# Redesigning an antibody against a Verrucomicrobiales carrier domain-containing protein

The target is a carrier domain-containing protein from Verrucomicrobiales.

Target sequence: MNVTQTVLEFFDSRGGLPGSTEQEKLACAYLDAKVIDSMGIIDMISHFEDTFGIRFEADDMQSEEFQTVGGLVQVIEKLRAAA

Starting antibody Fv, numbered sequentially along each chain: VH: QVQLQQSGADLVRPGASVKLSCTASGFIFRRFYMHWVKQRPEQGLEWIGRIDPSDGKTKYAPKFQDKATLTADTSSNTAYLQLSSLTSEDTAVYYCGRALLEPSWGQGTTLTVSS VL: DIVMTQSQKLMSTSVGDRVSITCKASQIISKKLAWYQQKPGQSPKPLIYLASNRNTGVPDRFTGSGSGTDFTLTINNVQSDDLADYFCLQSYSTPYTFGAGTKLELK

Predicted complex (target, then binder):
């Protein structure tokens, strides 16, 4: 699976991210930029849990990483790489 | 590497119960949902349900609600599928999977229900 | 329950051909559609997730397309190793449901 591509596709399906480059899109704080609202966060979590089979914990969702698109990718990558 | 090792083939009588196992390695078991799938030649693949190993919460397909019980034991990294009141319709191959969409399915367990 | 229909049960092809296997959902499922390959005596192998994304190790000749209700798995330059059963799965809502499958065989 390509985590970065999967995450970017999710946001593209919700109207897209600000920025013209992948790096700019990954830097987006998606709640602050109003790309999705708080109900959209529930949908987002369910989507990635179903797609990757992972279970997010409260500590993940409260982390600073979880607040940007790129940080969200890193949270998912860490969960999938840990063994 | 991610591995799911399922229990061996089983032959059981109608009316009995059976508990199939799926032992995980190569990942943090409590952080992934575990899924179970039934396969019969004429009826194809059917999703039975999933379990969150960390808290035991389950979700079942309605047709399996009264047939299947999913459990997990994080101390042994093992997920279980219990099937009750067995009939010939329960004769199938049963798969476990860490995630349906990733290539991490167990090898399957063949269950035969015969009088 | 969302019904996944694969209208072609059996498709005959030749090595080098292009084959398209279809799957139709009984309601809109967005892009929450996956494709699996299964060979005799083996577990199903996930090929495509979210309609169009290849899993690691899946050759580029496998492509998935579609959104909503109509989905297609296309195999370009069919190889003998591609002869298998192919299933679709929706993961839009529980219970998750599979198509009945399409068997790909040589002419």
């Amino acid at each position: 699976m390509n985590v970065t591509q999967t995450v970017l596709e999710f946001f593209d399906s919700r109207g897209g991210l600000p920025g013209s480059t992948e790096q700019e899109k990954l830097a987006c704080a998606y709640l602050d930029a109003k790309v999705i609202d708080s109900m959209g966060i529930i949908d987002m979590i369910s989507h990635f849990e179903d797609t990757f089979g992972i279970r997010f914990e409260a500590d993940d969702m409260q982390s600073e990483e979880f607040q940007t698109v790129g940080g969200l990718v890193q949270v998912i990558e860490k969960l999938r790489a840990a063994a | 590497q991610v591995q799911l090792q399922q229990s061996g083939a089983d032959l059981v009588r109608p009316g009995a119960s059976v508990k199939l196992s799926c032992t995980a390695s190569g990942f943090i078991f409590r952080r992934f949902y575990m899924h179970w799938v039934k396969q019969r030649p004429e009826q194809g693949l059917e999703w039975i349900g999933r379990i969150d190993p960390s808290d035991g919460k389950t979700k079942y397909a309605p047709k399996f609600q009264d047939k299947a019980t999913l459990t997990a034991d994080t101390s042994s990294n093992t997920a279980y599928l219990q099937l009750s009141s067995l009939t010939s319709e329960d004769t199938a191959v049963y798969y476990c999977g860490r995630a349906l969409l990733e290539p991490s399915w167990g090898q399957g367990t063949t269950l035969t229900v015969s009088s | 329950d969302i019904v996944m229909t694969q209208s072609q049960k059996l498709m005959s092809t030749s090595v080098g051909d292009r084959v398209s296997i279809t799957c139709k959902a009984s309601q809109i499922i967005s892009k929450k559609l996956a494709w699996y390959q299964q060979k005799p005596g083996q577990s199903p192998k996930p090929l495509i997730y979210l309609a169009s994304n290849r899993n690691t190790g899946v050759p580029d000749r496998f492509t998935g397309s579609g959104s909503g209700t109509d989905f297609t798995l296309t195999i370009n330059n069919v190889q003998s190793d591609d002869l298998a059963d192919y299933f679709c799965l929706q993961s839009y809502s529980t219970p998750y449901t599979f198509g009945a499958g399409t068997k790909l065989e040589l002419k």

All structures and binding effects described here were computed, and none was measured.

## Design 1: heavy-chain Y33A and E102I

This pair was predicted to bind far more loosely than the starting antibody, our first reference. Y33, in CDR-H1, had hydrogen-bonded to target E49, rested against I54 and R55, and made a backbone hydrogen bond with G53. E102, in CDR-H3, had touched target M1 and formed a salt bridge with R80. Alanine removed the ring and isoleucine the charge, and no reliable complex emerged. Either loss could have been responsible.

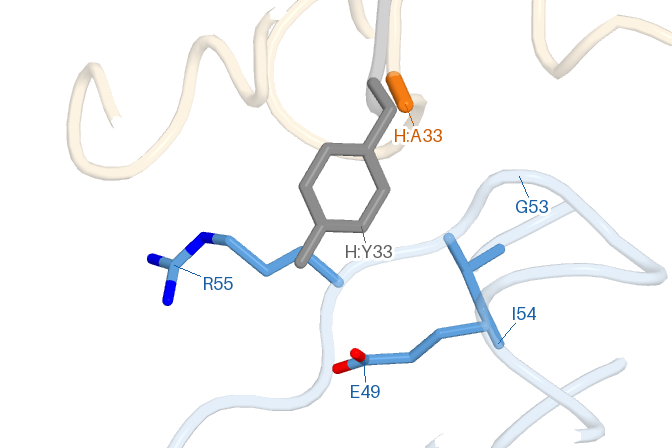
Heavy-chain Y33A overlaid on the reference pose near target E49, G53, I54 and R55, with the old side chain gray, the new one orange and target residues blue. In every panel, a dashed line is a polar contact in that particular model; the text goes by what most predictions agree on, which may be fewer bonds.

## Design 2: heavy-chain R31W and Y33F

Set against the reference, the R31W/Y33F variant was a much weaker predicted binder. R31, in CDR-H1, had formed salt bridges with target E57 and D60, hydrogen-bonded to the R55 backbone and touched L79. Tryptophan could not replace those charge pairs, while phenylalanine kept the ring at 33 without its hydroxyl. The variant had no dependable pose, and the two effects could not be separated.

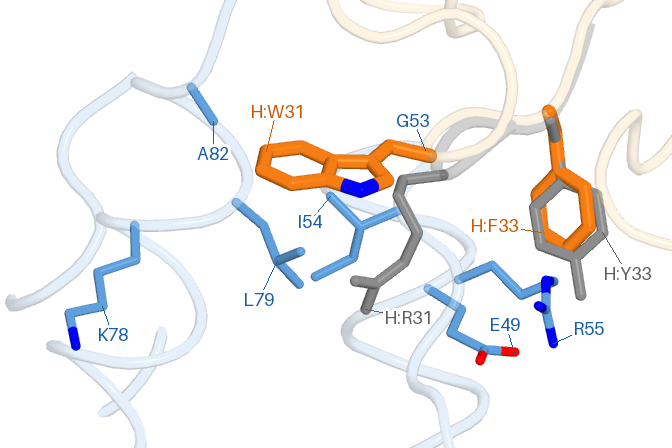
Heavy-chain R31W and Y33F overlaid on the reference pose near target E49, I54, R55 and L79.

## Design 3: heavy-chain G26P and light-chain S91G

The computed effect of G26P with S91G was a large drop in binding. G26, in CDR-H1, had only grazed target A82 and A83, and S91, in CDR-L3, had only grazed target D50. Such faint contacts do not explain why the pose became uncertain. Proline restricts a backbone and glycine loosens it, so loop shape may have suffered.

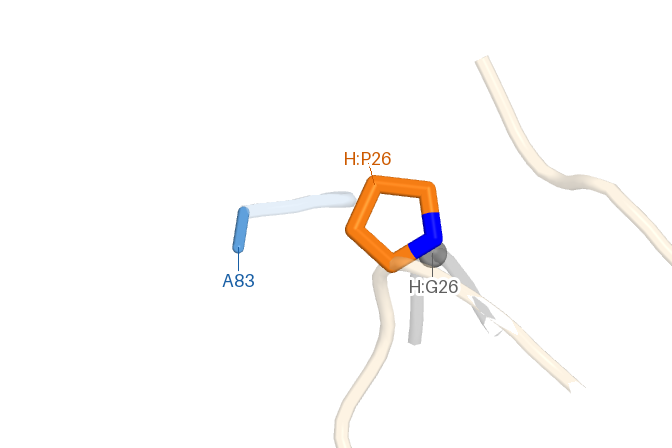
Heavy-chain G26P beside target A83.

## Design 4: heavy-chain R31K and Y33K

With both lysines in place, modelled binding fell sharply, and the antibody found no convincing position. Lysine kept the charge at 31 but lacked the broad guanidinium group that had reached target E57 and D60. At 33, it replaced a ring lying against target I54 with a flexible cation near R55. Either substitution might have done the damage.

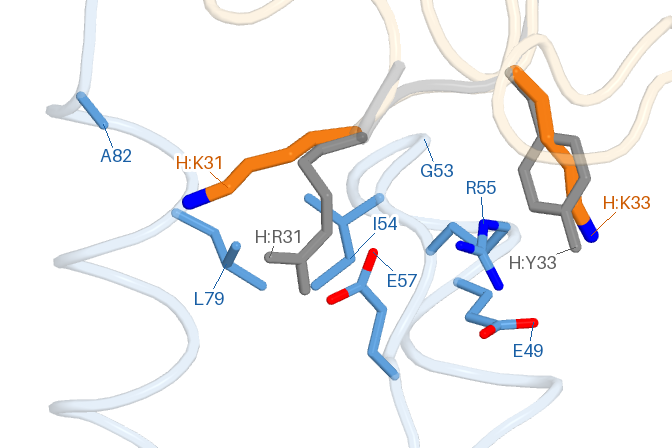
Heavy-chain R31K and Y33K overlaid on the reference pose near target E49, I54, R55 and E57.

## Design 5: heavy-chain G26D and F32R

Next came G26D with F32R, which greatly worsened predicted binding. F32, in CDR-H1, had nestled against target I54, L79 and R80, so arginine brought a positive charge to a largely greasy patch with an arginine of its own. Aspartate added an acid at the rim, near target A82 and A83. No trustworthy pose remained to show which mattered more.

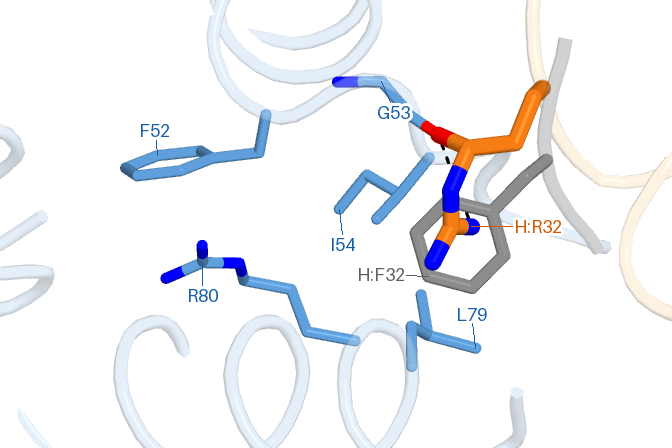
Heavy-chain F32R among target F52, G53, I54, L79 and R80.

## Design 6: heavy-chain S54R and light-chain L50A

With S54R and L50A, the antibody was expected to bind much less tightly. S54, in CDR-H2, had hydrogen-bonded to target R55, and L50, in CDR-L2, had covered target H47 and T51. The new arginine risked repelling R55, while alanine offered little surface for packing. Both could have contributed, but the complex was too uncertain to tell.

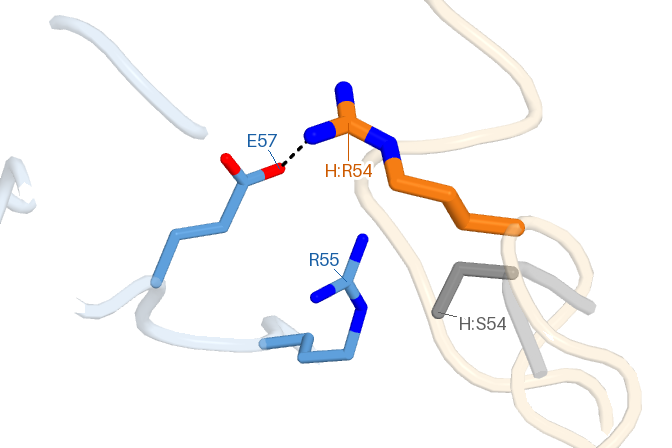
Heavy-chain S54R near target R55 and E57.

## Design 7: heavy-chain F32R

F32R alone came out as probably far looser than the reference, again without a credible pose. This substitution was therefore sufficient for a large loss, even without the G26D of design 5. The patch formed by target I54, L79 and R80 seemed to need the phenyl ring, and charge repulsion from R80 may have compounded its removal.

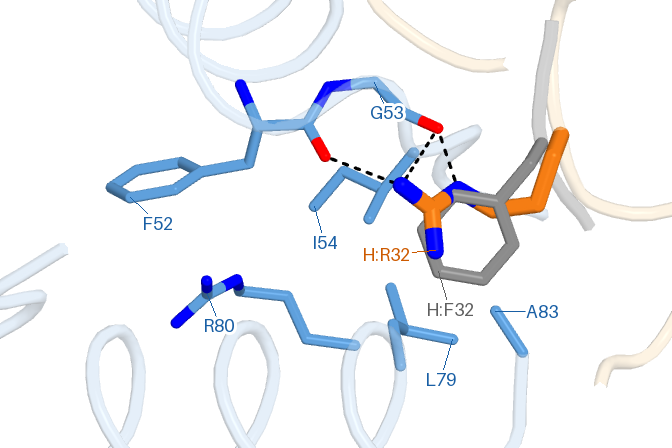
Heavy-chain F32R near target I54, L79, R80 and A83.

## Design 8: heavy-chain A99L

The A99L variant was a far weaker binder than the reference in the calculations. A99, in CDR-H3, had lightly brushed target F52 and G53, where a helix gives way to a loop. Leucine yielded no settled complex. Its branched, nonpolar side chain may have been a poor match for the exposed backbone there.

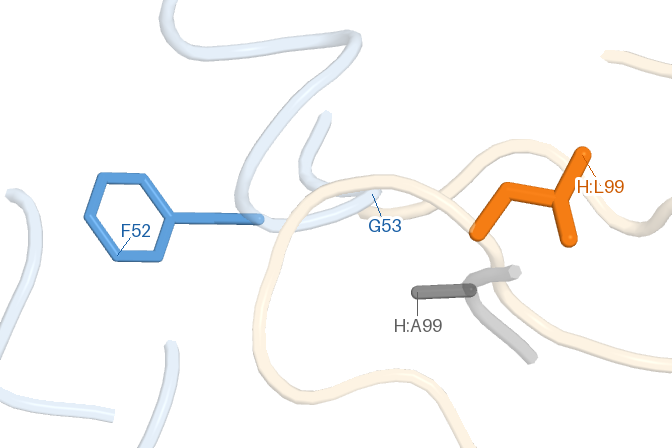
Heavy-chain A99L overlaid on the reference pose beside target F52 and G53.

## Design 9: heavy-chain Y33F and A99N

Together, Y33F and A99N improved predicted binding. N99 hydrogen-bonded to the backbone of target T51 and sat against F52 and G53, which alanine had scarcely reached. F33 kept the contact with target I54 and the backbone bond with G53, but lost tyrosine's contacts with E49 and R55. Light-chain Y96 also lost its hydrogen bond to target D50.

An amide is well suited to the free carbonyls at a helix end, though neither substitution was tested alone. Both were carried forward in the new reference.

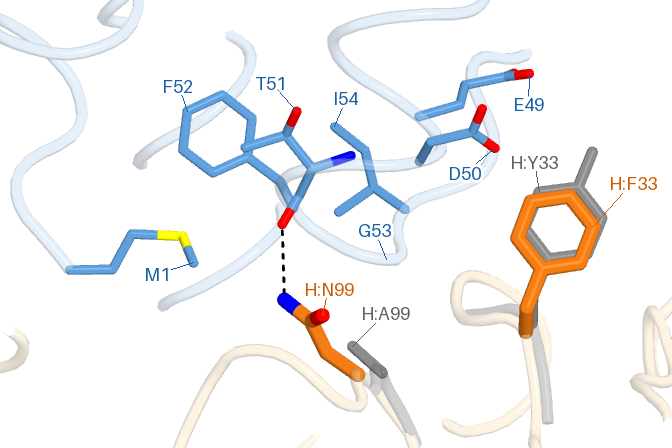
Heavy-chain Y33F and A99N near target E49, T51, F52, G53 and I54.

## Design 10: heavy-chain E102Q and light-chain Y49D

With E102Q and Y49D applied, binding was predicted to be greatly reduced. Glutamine removed the charge that had paired with target R80. Y49, a framework residue, had lain against target M1 and hydrogen-bonded to T6 and the N2 backbone, a reach that aspartate could hardly match. No firm pose was found, and the cause remained unresolved.

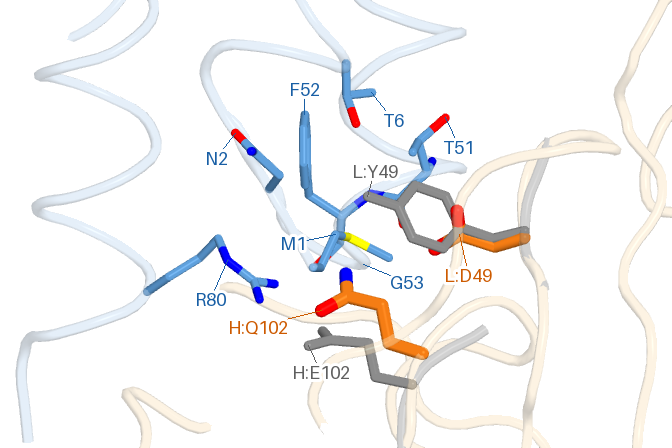
Light-chain Y49D and heavy-chain E102Q overlaid on the reference pose near target M1, N2, T6 and R80.

## Design 11: heavy-chain N99D

Consider N99D, which severely worsened modelled binding. Asparagine had hydrogen-bonded to the target T51 backbone while touching F52 and G53. Aspartate is almost the same shape but cannot normally donate a hydrogen bond, and it left the pose in doubt. Along with A99L, this suggested a site that tolerates a small residue and suits a neutral donor, but disfavors an acid or nonpolar bulk.

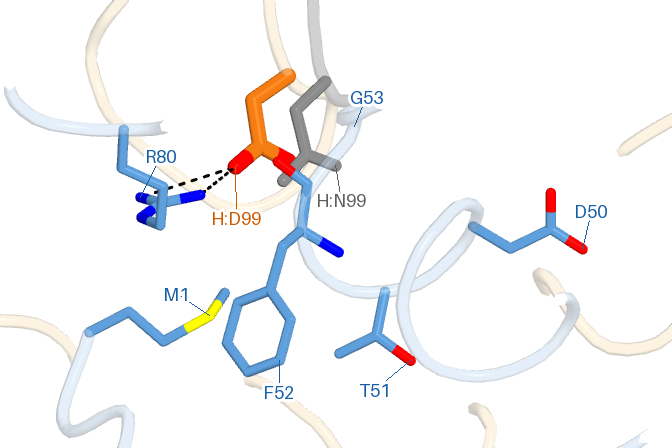
Heavy-chain N99D near target D50, T51, F52 and G53.

## Design 12: heavy-chain F32S

With F32S, the antibody was expected to bind far less tightly. Phenylalanine had contacted target G53, I54, L79 and R80, whereas serine held no lasting contact and the antibody adopted a different pose. Since serine is uncharged, repulsion could not explain both this and F32R. Loss of the ring's packing was the likelier common cause.

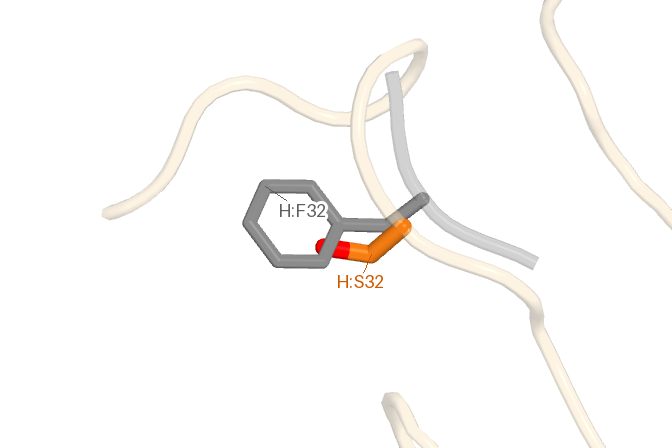
Heavy-chain F32S with the reference antibody overlaid on the new pose, where no target residue is close enough to be drawn.

## Design 13: light-chain K32T and Y49E

K32T with Y49E registered as probably much looser than the reference, with no well-defined complex. K32, in CDR-L1, had only skimmed target H47, while Y49 had engaged target M1, N2 and T6. As in design 10, an acid replaced the tyrosine ring. That pointed toward position 49, although a second substitution was present both times.

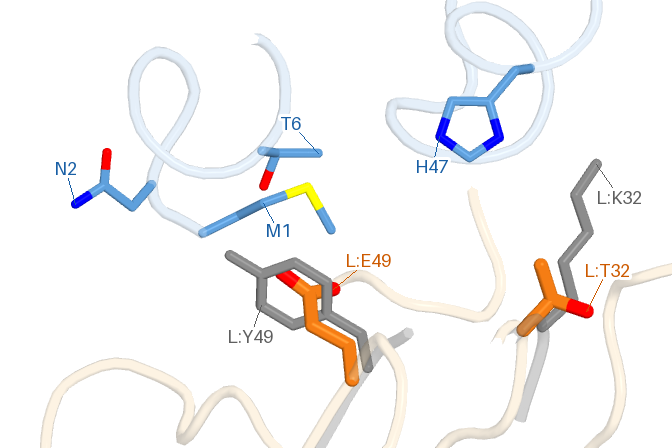
Light-chain Y49E and K32T overlaid on the reference pose near target M1, N2, T6 and H47.

## Design 14: light-chain Y96W

Compared with the reference, Y96W was a stronger predicted binder. The CDR-L3 tyrosine had been making only marginal contact with target D50, and tryptophan settled against it. Heavy-chain F33 also regained contact with target E49 and R55, although light-chain Y49 lost its hydrogen bond to target T6. The larger ring presumably filled the space better. Y96W was kept, and this design became the reference.

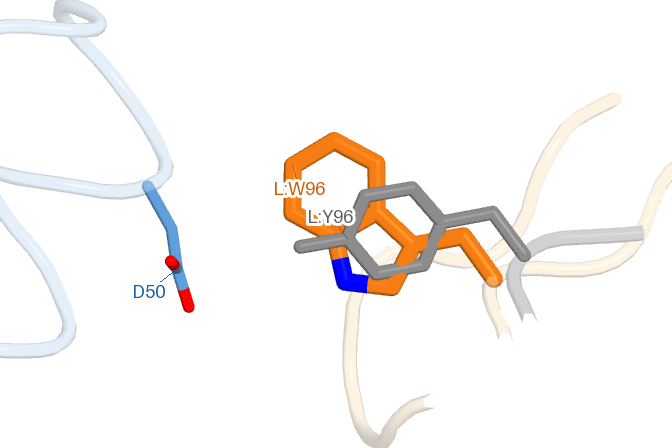
Light-chain Y96W beside target D50.

## Design 15: heavy-chain I28M and light-chain N53H

The computed effect of I28M with N53H was about neutral. In CDR-H1, methionine contacted target L79 where isoleucine had contacted A82. In CDR-L2, histidine kept asparagine's hydrogen bond to target E9 but exchanged the one to Q5 for packing. These looked like even trades, though opposing effects could have cancelled. Neither was carried forward.

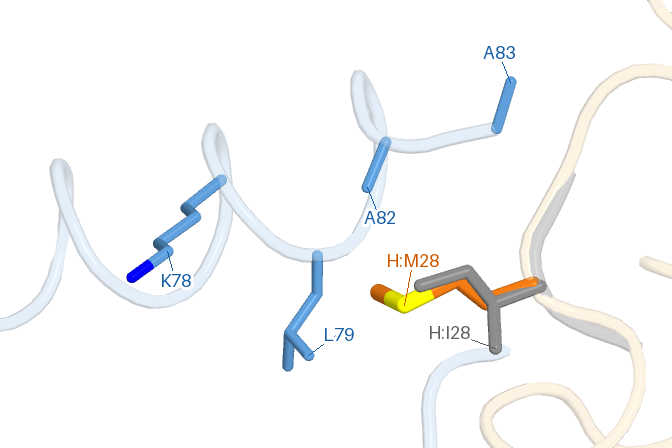
Heavy-chain I28M near target K78, L79, A82 and A83.

## Design 16: light-chain W96R

With W96R applied, modelled binding was reduced. Arginine replaced tryptophan's packing with a salt bridge to target D50, and light-chain Y49 recovered its bond to target T6. However, heavy-chain R50 lost its own salt bridge to D50. The new arginine apparently displaced an existing partner, giving up the ring without adding a net charge pair.

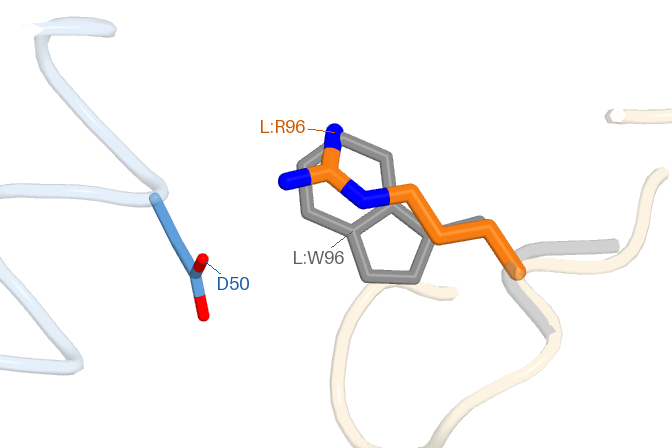
Light-chain W96R beside target D50.

## Design 17: heavy-chain R31N

Then came R31N, which cut predicted binding steeply and left no reliable pose. Short, neutral asparagine could not reproduce the salt bridges to target E57 and D60, and probably could not reach L79 as arginine had. This single substitution established the importance of R31 more directly than the paired changes in designs 2 and 4.

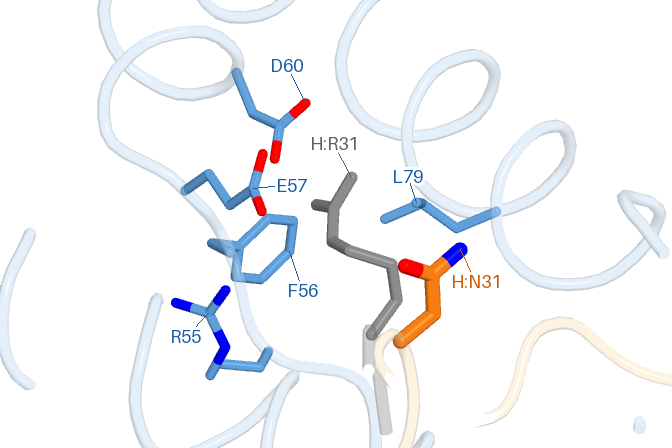
Heavy-chain R31N overlaid on the reference pose near target R55, E57, D60 and L79.

## Design 18: heavy-chain F32L and F33V

With F32L and F33V, the antibody was expected to bind much less tightly. L32 merely brushed target G53, losing I54 and R80. V33 kept the backbone bond with target G53 and the contact with R55, but lost E49 and I54. The pose shifted, pulling heavy-chain I28 off target A82 and light-chain L50 off target T51. Smaller nonpolar side chains apparently could not stand in for the two rings together.

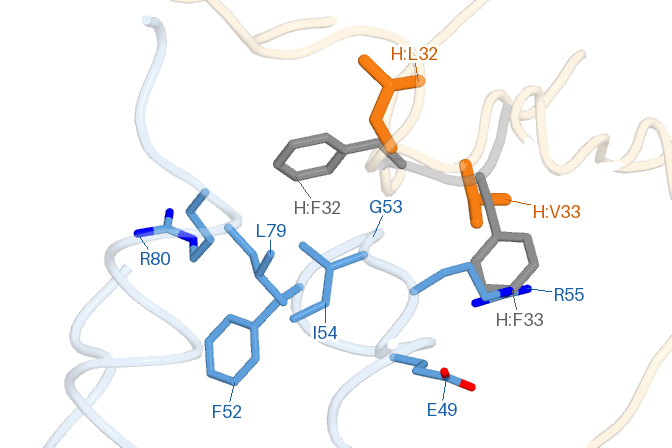
Heavy-chain F32L and F33V near target E49, G53, I54, R55 and R80.

## What this target wants from a binder

The best design overall was design 14, carrying heavy-chain Y33F and A99N and light-chain Y96W. It was predicted to bind far better than the starting antibody, with a confidently modelled interface.

Final sequence: VH: QVQLQQSGADLVRPGASVKLSCTASGFIFRRFFMHWVKQRPEQGLEWIGRIDPSDGKTKYAPKFQDKATLTADTSSNTAYLQLSSLTSEDTAVYYCGRNLLEPSWGQGTTLTVSS VL: DIVMTQSQKLMSTSVGDRVSITCKASQIISKKLAWYQQKPGQSPKPLIYLASNRNTGVPDRFTGSGSGTDFTLTINNVQSDDLADYFCLQSYSTPWTFGAGTKLELK

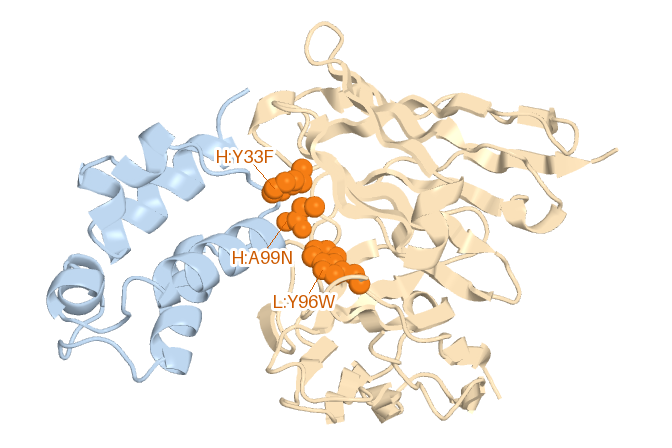
The final complex, with the target pale blue, the antibody pale orange and the side chains that differ from the start as orange spheres.

The predictions favored an interface centered on the target's helix end and loop from E49 to E57. Heavy-chain 31 needed arginine to reach target E57 and D60. Heavy-chain 32 needed its phenyl ring against target I54 and R80, and an aromatic at 33 was retained in every favorable design. Asparagine at heavy-chain 99, introduced with F33, ended up hydrogen-bonding to the target T51 and F52 backbone. At target D50, the favored arrangement was packing from light-chain W96 and a salt bridge from heavy-chain R50.

On less direct evidence, the predictions also favored keeping heavy-chain E102 opposite target R80, heavy-chain D52 and S54 beside target R55, and light-chain Y49 and L50 against target M1, H47 and T51. Heavy-chain 28 and light-chain 53 appeared more forgiving.

The changes to avoid, by these predictions, were losing the arginine at heavy-chain 31, shrinking or charging the CDR-H1 rings, placing leucine or aspartate at heavy-chain 99, and adding a second arginine to compete for target D50.